The binder covers a patch of bacterial NADH dehydrogenase subunit E where helices and strands meet around a short loop. This surface mixes hydrophobic side chains with charged ones and exposed backbone.

Target sequence: MNISVCIGSSCHLKGSYDIINVFKRMIAQNQLAEQVNLSASFCLGKCQQGVAVRIDDEIVTGVNPENAEEIFREKVMKELQ

Starting antibody Fv: VH: QVQLQQSGAEVKKPGSSVKVSCKASGGGFSDYVMSWVRQAPGQGLEWMGGISASSGTTNYAQKFQGRVTITADESTSTAYMELSSLRSEDTAVYYCAQASPRTLAFIYWGKGTLVTVSS VL: SYVLTQPPSASGTPGQRVAISCSGSNSNIGDADVHWYQQLPGAAPKLLIYSQNIRMSGVPDRFSGSNSGTSASLAISRLQSEDEADYYCAAYFPEELYAVFGGGTKVTVL

The predicted pose of the binder on its target:
């Protein structure tokens, strides 16, 4: 499973650094290092309501540090089951 | 996608000044620190300083303090770097780069401007 | 002034692993955000590794970054001819509010 967090455009001001750190922690705590590839993207073009995150073929908008763990649980961990 | 377009190559005499421009397209100009990084022939990268476009706050590497002035014009999405009292060792390619203000990751880079200082 | 030290060169044959260290002169590098840049011959640098170990999109998984409390490292596994480039670490020190580049490492593929 591939996760890419937008760090370009306005996303770096909307918490992309903190979101990356949440995802790093979730991957380590759940031993997902071999199942999840975490990367950064220059621009995903959908930063209007928060950070854009691509999870495989889906772009999830409105991500922020406060909801990042819930989004990871719903969109990543649930799909790996 | 942000694109950075820099002004053309310049040839300068010792003791003069040079002003290099960097125009950003693709939006978000005020969200970045516009930084300047130079590279002398055969040498490494050297951070010169940057400007926060939103606040106008500048920060300069100690080596260039007093010789460099970085400015920004939000209305044209253009940053400028002026280096004074030029010497032959200032011959270099001068890059602009837009940096994340939190991490100073240089996300977008210009193609560089060659400045040659010769008598 | 703050200095980041890299080896000036590194080399390997295709398929080998090459590692490039980046160490600070005066502070704990492990607290700094460390980024890695690749500069192909004749090109501007590009961001390769963001925040210690996060690959930029499109960067092959044979590139990896790591950070210890005293140094950072870039590793290139399964070395290929197109990896021949100059590699720079850069660190941001938030208390000093500035960035510094390492001296660069020329990677040669033999």
């Amino acid at each position: 499973m591939n996760i890419s967090v937008c760090i370009g455009s306005s996303c770096h001001l909307k918490g992309s650094y903190d979101i990356i750190n949440v995802f790093k922690r979730m991957i380590a705590q759940n031993q997902l290092a071999e199942q999840v590839n975490l990367s950064a993207s220059f621009c995903l073009g959908k930063c209007q309501q928060g950070v854009a995150v691509r999870i495989d073929d889906e772009i999830v908008t409105g991500v922020n540090p406060e909801n990042a763990e819930e989004i990871f649980r719903e969109k990543v961990m649930k799909e790996l089951q | 996608q942000v694109q950075l377009q820099q002004s053309g190559a310049e040839v300068k005499k010792p003791g003069s000044s040079v002003k290099v421009s960097c125009k950003a397209s693709g939006g978000g100009f005020s969200d970045y620190v516009m930084s300047w990084v130079r590279q002398a022939p055969g040498q490494g990268l050297e951070w010169m300083g940057g400007i926060s476009a939103s606040s106008g706050t500048t920060n300069y590497a100690q080596k260039f303090q007093g010789r460099v002035t970085i400015t920004a014009d939000e209305s044209t999405s253009t940053a400028y770097m002026e280096l004074s009292s030029l010497r032959s060792e200032d011959t270099a390619v001068y890059y602009c780069a837009q940096a994340s203000p939190r991490t100073l990751a240089f996300i977008y880079w210009g193609k560089g401007t060659l400045v040659t200082v010769s008598s | 002034s703050y200095v980041l030290t890299q080896p000036p060169s590194a080399s390997g044959t295709p398929g080998q692993r090459v590692a490039i260290s980046c160490s600070g002169s005066n502070s704990n590098i492990g607290d700094a955000d460390v980024h890695w840049y690749q500069q192909l011959p004749g090109a501007a640098p590009k961001l390769l590794i963001y925040s210690q170990n996060i690959r930029m999109s499109g960067v092959p998984d044979r590139f990896s970054g790591s950070n210890s409390g005293t140094s950072a490292s870039l590793a290139i596994s399964r070395l290929q001819s197109e990896d021949e480039a100059d590699y720079y670490c850069a660190a941001y020190f938030p208390e000093e509010l500035y960035a510094v580049f390492g001296g660069g490492t020329k990677v040669t593929v033999l």

Binder residues carry H: for the heavy chain or L: for the light chain, numbered sequentially along each chain rather than by an antibody scheme. Unprefixed residues, such as H12 and L13, are the target's. Every structure and binding outcome here is computed, not measured.

## Candidate 1

How does H:Y32Q alter the interaction with the target?

Prediction: It is diminished, so the starting design stays the running best. In CDR-H1, the tyrosine lies against S9 and H12 and hydrogen-bonds to the S9 backbone. With glutamine, the binder cannot be placed reliably, suggesting that the ring helps seat it.

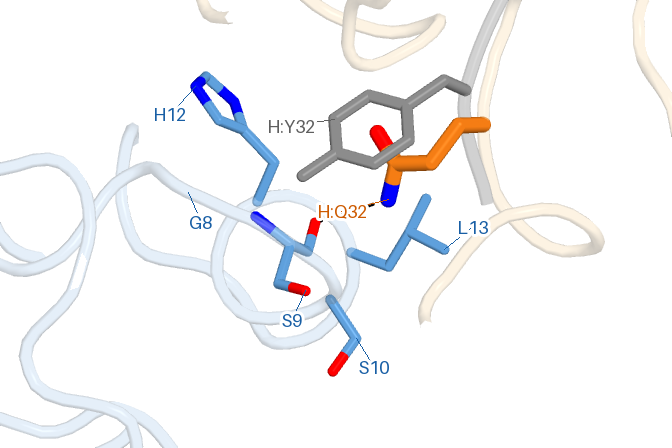
H:Y32Q near G8, S9, S10, H12 and L13, with the old side chain gray, the new one orange and target residues blue. Here and below, any dashes link polar atoms that lie close in one sampled model; the discussion ignores those that don't recur across predictions.

## Candidate 2

Does H:S100L hurt or help binding?

Prediction: It helps, and becomes the running best. This CDR-H3 serine packs against H12. Leucine keeps that contact and also reaches I7, probably burying hydrophobic surface that the small serine leaves uncovered.

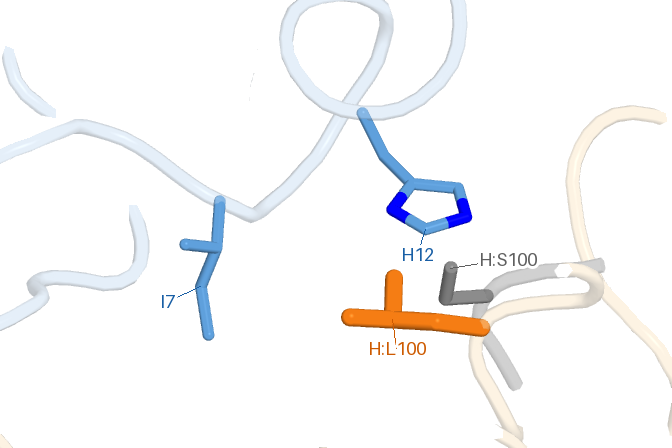
H:S100L beside I7 and H12.

## Candidate 3

Does H:R102Y + L:Y50S + L:I54T bind more strongly than the running best?

Prediction: No, binding weakens greatly, and the swaps are dropped. They remove the CDR-H3 salt bridge to D18, the framework ring against I7 and I20, and the CDR-L2 isoleucine nestled among I20, K24 and L38 to A40. No dependable complex emerges, and the blame cannot be divided.

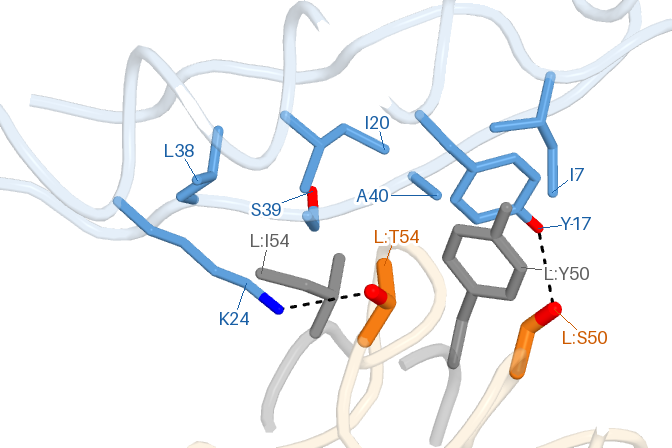
L:Y50S and L:I54T with I7, Y17, I20, K24, L38, S39 and A40.

## Candidate 4

Gain, loss or no change from H:I107L?

Prediction: Gain, and the swap is carried forward. In the running best, this CDR-H3 isoleucine packs only against F42. Leucine, branching farther from the backbone, touches I7 too, although L:M56 loses contact with S41. Its shape may suit this hydrophobic patch better.

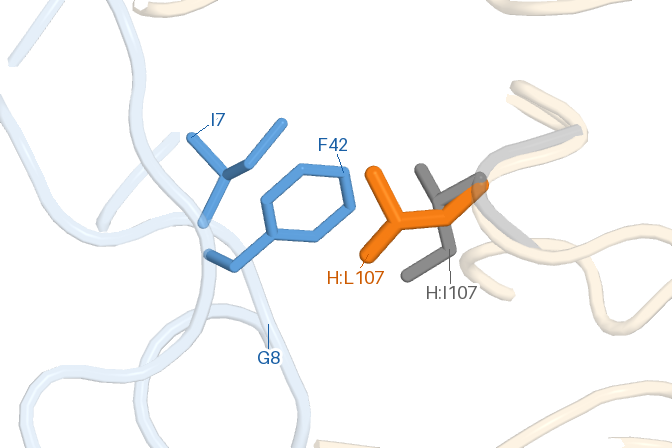
H:I107L near I7, G8 and F42.

## Candidate 5

What does H:L100H do to the interaction?

Prediction: It diminishes it, so leucine stays. Histidine leaves I7 and H12 to rest on L13 and hydrogen-bond to its backbone. Nearby CDR-H1 contacts rearrange, and H:P101 comes away from H12. The new polar contact apparently cannot repay the lost packing.

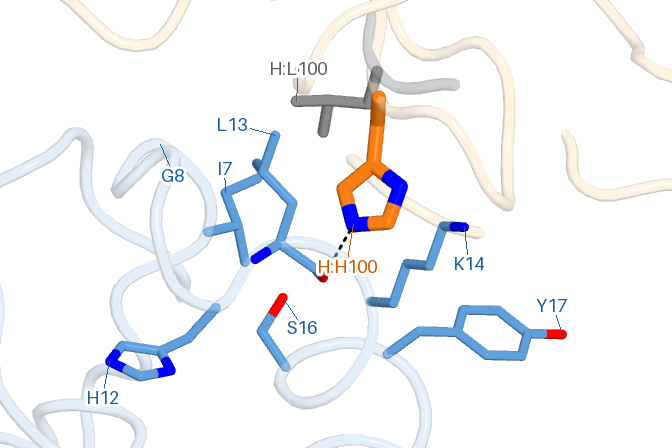
H:L100H with I7, G8, H12, L13 and Y17.

## Candidate 6

Does L:I54H + L:R55M + L:S57L hurt or help?

Prediction: It hurts badly and is set aside. In this CDR-L2 stretch, L:I54 packs between helix and strand, L:R55 hydrogen-bonds to N37, and the backbones of L:R55 and L:S57 pair with A40. The variant has no trustworthy placement. Changed side chains may disturb that pairing, but no single swap is isolated.

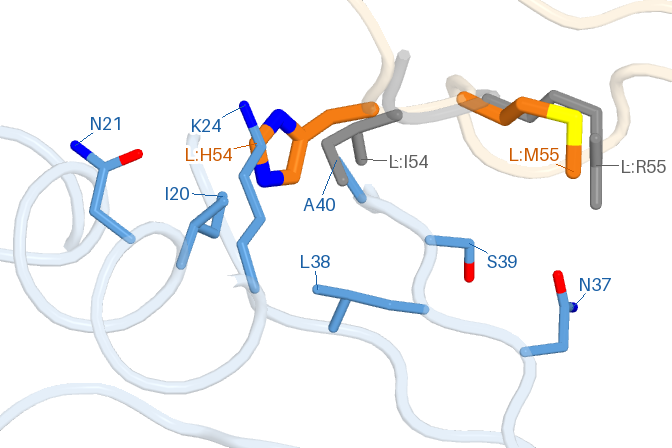
L:I54H and L:R55M laid onto the earlier design's pose, near I20, K24, N37 and A40.

## Candidate 7

Does L:D33H bring stronger binding?

Prediction: No, it roughly matches the running best and is not adopted. The CDR-L1 aspartate both packs against Y17 and hydrogen-bonds to it. Histidine keeps only the packing, and L:S51 loses a hydrogen bond to K24. Neither bond seems essential.

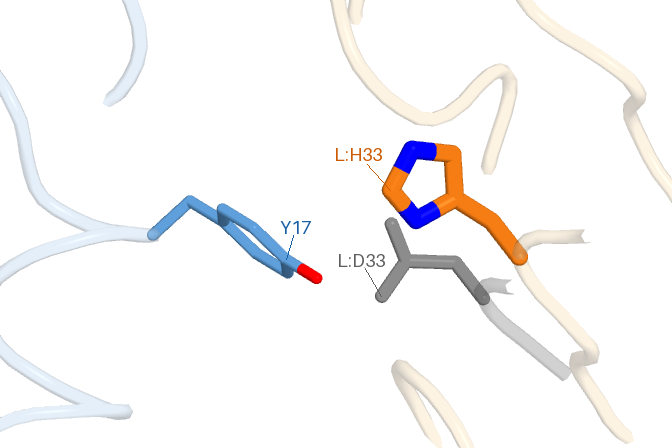
L:D33H beside Y17.

## Candidate 8

Is L:E95S a gain, a loss or neither?

Prediction: Neither, and glutamate stays. This CDR-L3 position has no lasting contact with the target before or after, which probably explains why removing its charge matters little.

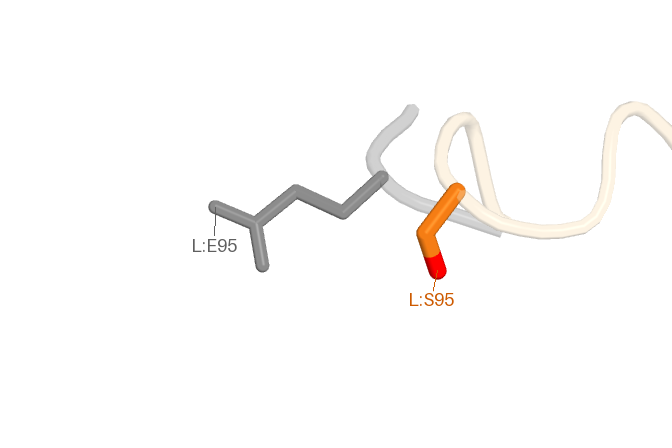
L:E95S, with no target residue close enough to draw.

## Candidate 9

How does H:L100K + H:Y108R + L:D33W change the interaction?

Prediction: It is sharply diminished, and none of the swaps is kept. Positive charges replace the CDR-H3 residues covering I7, H12 and F42, while a bulky ring replaces the aspartate at Y17. The binding geometry becomes uncertain. Buried charge or crowding could each be responsible.

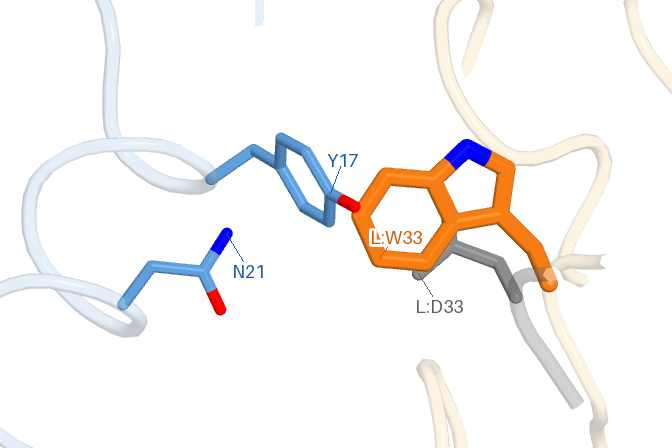
L:D33W laid onto the earlier design's pose, near Y17 and N21.

## Candidate 10

Is binding hurt or helped by H:D31L?

Prediction: Hurt, so aspartate remains. In CDR-H1, it packs against S9 and L13. Leucine keeps both and adds S10, so the contacts do not explain the loss.

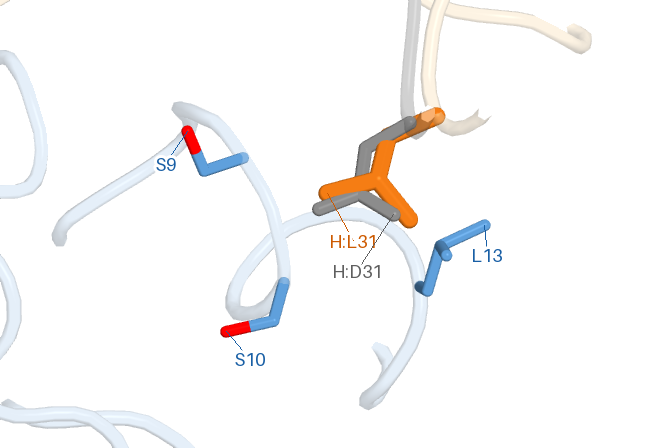
H:D31L with S9, S10 and L13.

## Candidate 11

Does L:R55H strengthen binding beyond the running best?

Prediction: No, binding weakens, and arginine is retained. Histidine preserves the backbone pairing with A40 but loses the hydrogen bond to N37, plausibly because it lacks arginine's reach.

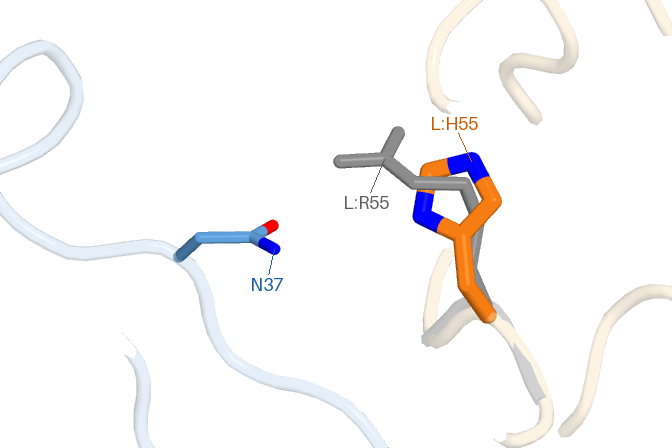
L:R55H beside N37.

## Candidate 12

Gain, loss or no change from H:G28S?

Prediction: Essentially no change, and the running best stands. This CDR-H1 glycine only grazes S9, and serine makes no persistent contact, so little seems at stake.

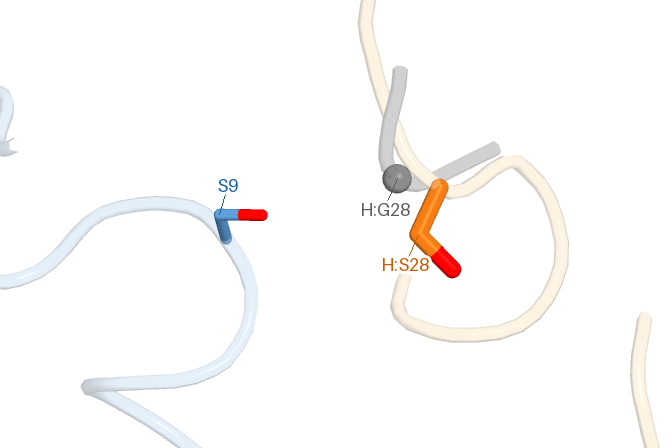
H:G28S near S9.

## Candidate 13

What effect does L:Y50W have on the interaction?

Prediction: It is greatly diminished, and tyrosine stays. Tryptophan still packs against I7 and I20 and adds Y17, while L:S51 loses a hydrogen bond to K24. Candidate 7 tolerates that same loss, so the contacts hardly explain this drop. The larger ring may fit poorly.

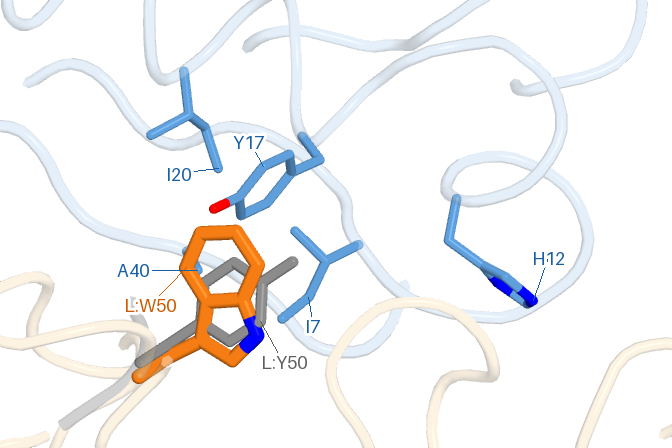
L:Y50W among I7, H12, Y17, I20 and A40.

## Candidate 14

Does L:Y50E hurt or help?

Prediction: It hurts severely and is discarded. Glutamate puts a charge where tyrosine covers the hydrophobic I7 and I20, and no convincing arrangement is found. Together with the tryptophan result, this suggests that both size and chemistry matter here.

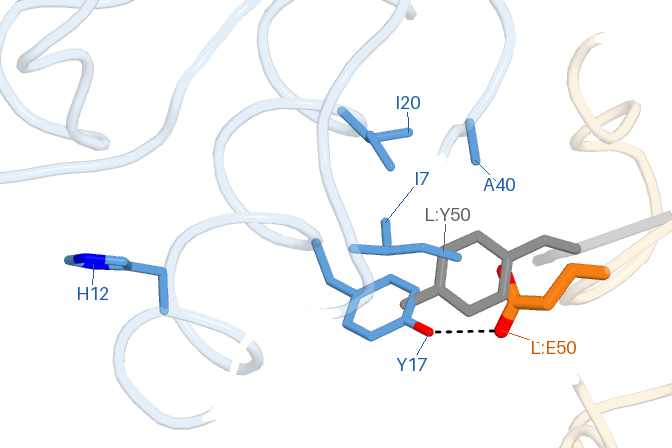
L:Y50E among I7, H12, Y17, I20 and A40.

## Candidate 15

Does L:D33G give stronger binding?

Prediction: No, binding weakens, and aspartate is kept. Glycine gives up both the hydrogen bond and the packing against Y17. Since histidine is tolerated with packing alone, having a side chain against that ring appears to be what counts.

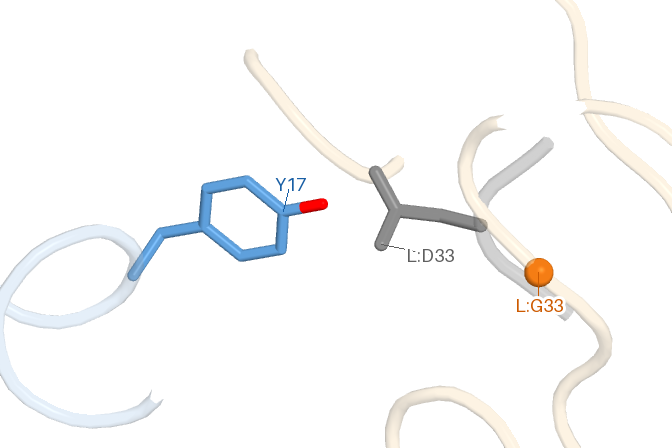
L:D33G beside Y17.

## Candidate 16

Is H:R102F a gain, a loss or neither?

Prediction: A loss, so arginine stays. It forms a salt bridge with D18, packs against H12 and Y17, and makes a backbone hydrogen bond to H12. Phenylalanine merely brushes H12 and L13. H:P101 picks up a backbone bond to H12, apparently too little to replace the charge pairing and packing.

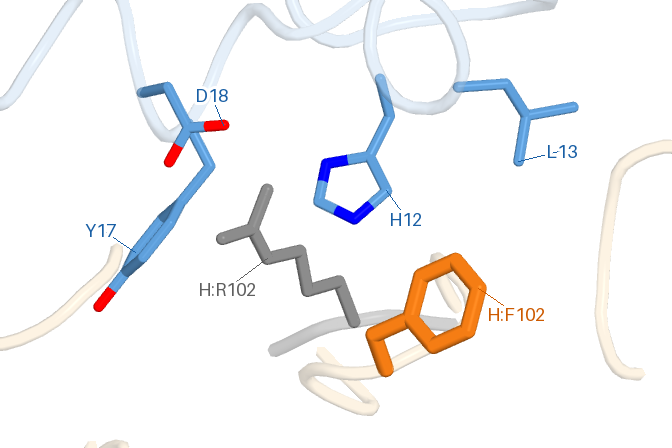
H:R102F with H12, L13, Y17 and D18.

## Candidate 17

How does H:G28S + L:N53D + L:M56I alter the interaction?

Prediction: It is enhanced, and this becomes the running best. In CDR-L2, L:D53 turns a hydrogen bond with K24 into a salt bridge. L:I56 keeps methionine's contact with F42 but leaves I7 and A40. Framework L:L47 now meets F42, and L:S51 loses a hydrogen bond to K24. H:G28S again makes no lasting contact and is neutral alone, so the gain probably comes from the light-chain swaps, whose shares are unknown.

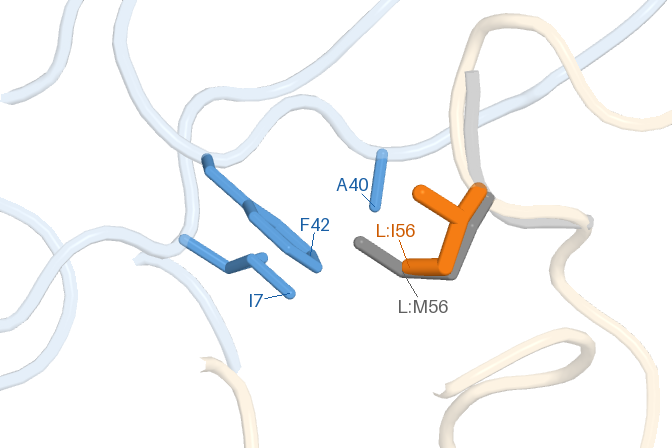
L:M56I with I7, A40 and F42.

## Candidate 18

Does H:F106M + L:N28S + L:D33H hurt or help?

Prediction: Neither, and the swaps are not kept. H:F106 in CDR-H3 and L:N28 in CDR-L1 make no regular contact with the target, nor do their replacements. Histidine again packs against Y17 without the hydrogen bond, consistent with its neutral effect alone.

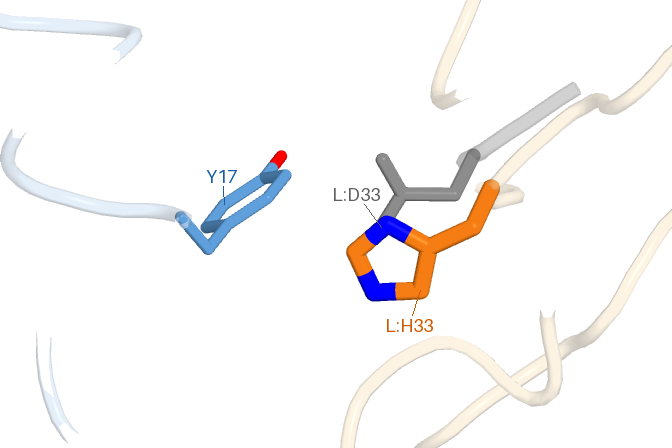
L:D33H beside Y17.

## What the target wants

The best design overall is candidate 17, carrying H:G28S + H:S100L + H:I107L + L:N53D + L:M56I. It is predicted to bind far better than the start, with a confidently modelled interface.

Final sequence: VH: QVQLQQSGAEVKKPGSSVKVSCKASGGSFSDYVMSWVRQAPGQGLEWMGGISASSGTTNYAQKFQGRVTITADESTSTAYMELSSLRSEDTAVYYCAQALPRTLAFLYWGKGTLVTVSS VL: SYVLTQPPSASGTPGQRVAISCSGSNSNIGDADVHWYQQLPGAAPKLLIYSQDIRISGVPDRFSGSNSGTSASLAISRLQSEDEADYYCAAYFPEELYAVFGGGTKVTVL

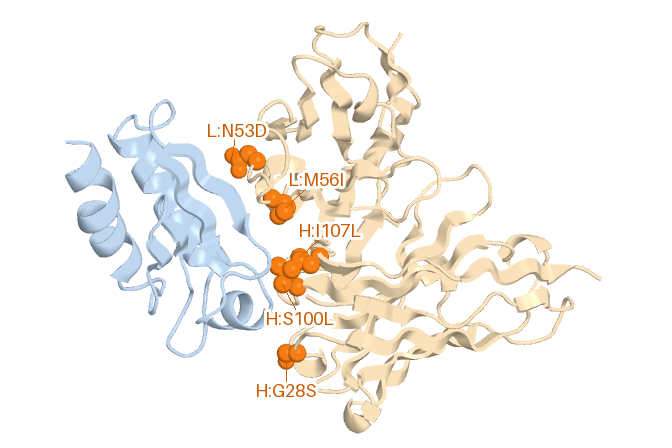
The whole final complex, with the target pale blue, the binder pale orange and side chains that differ from the start as orange spheres.

The predictions favor well-fitted hydrophobic cover for I7, I20 and F42. That means leucine at H:100 against I7 and H12, and tyrosine at L:50 against I7 and I20. Leucine is also preferred at H:107, although in the final model it touches only F42, alongside H:Y108, L:L47 and L:I56.

Around this core, they favor arginine at H:102 for D18 and at L:55 for N37, aspartate or histidine at L:33 for Y17, and H:D31 and H:Y32 against S9. Aspartate at L:53 complements K24, though its benefit is never isolated. L:I54 between helix and strand, and the CDR-L2 backbone pairing with A40, persist from start to finish and look worth preserving.

The predictions argue against histidine at H:100, tryptophan or glutamate at L:50, glycine at L:33, and trading away the polar partners of D18 and N37. Extra contacts alone do not guarantee better predicted binding, and the swaps tried away from the interface offer little.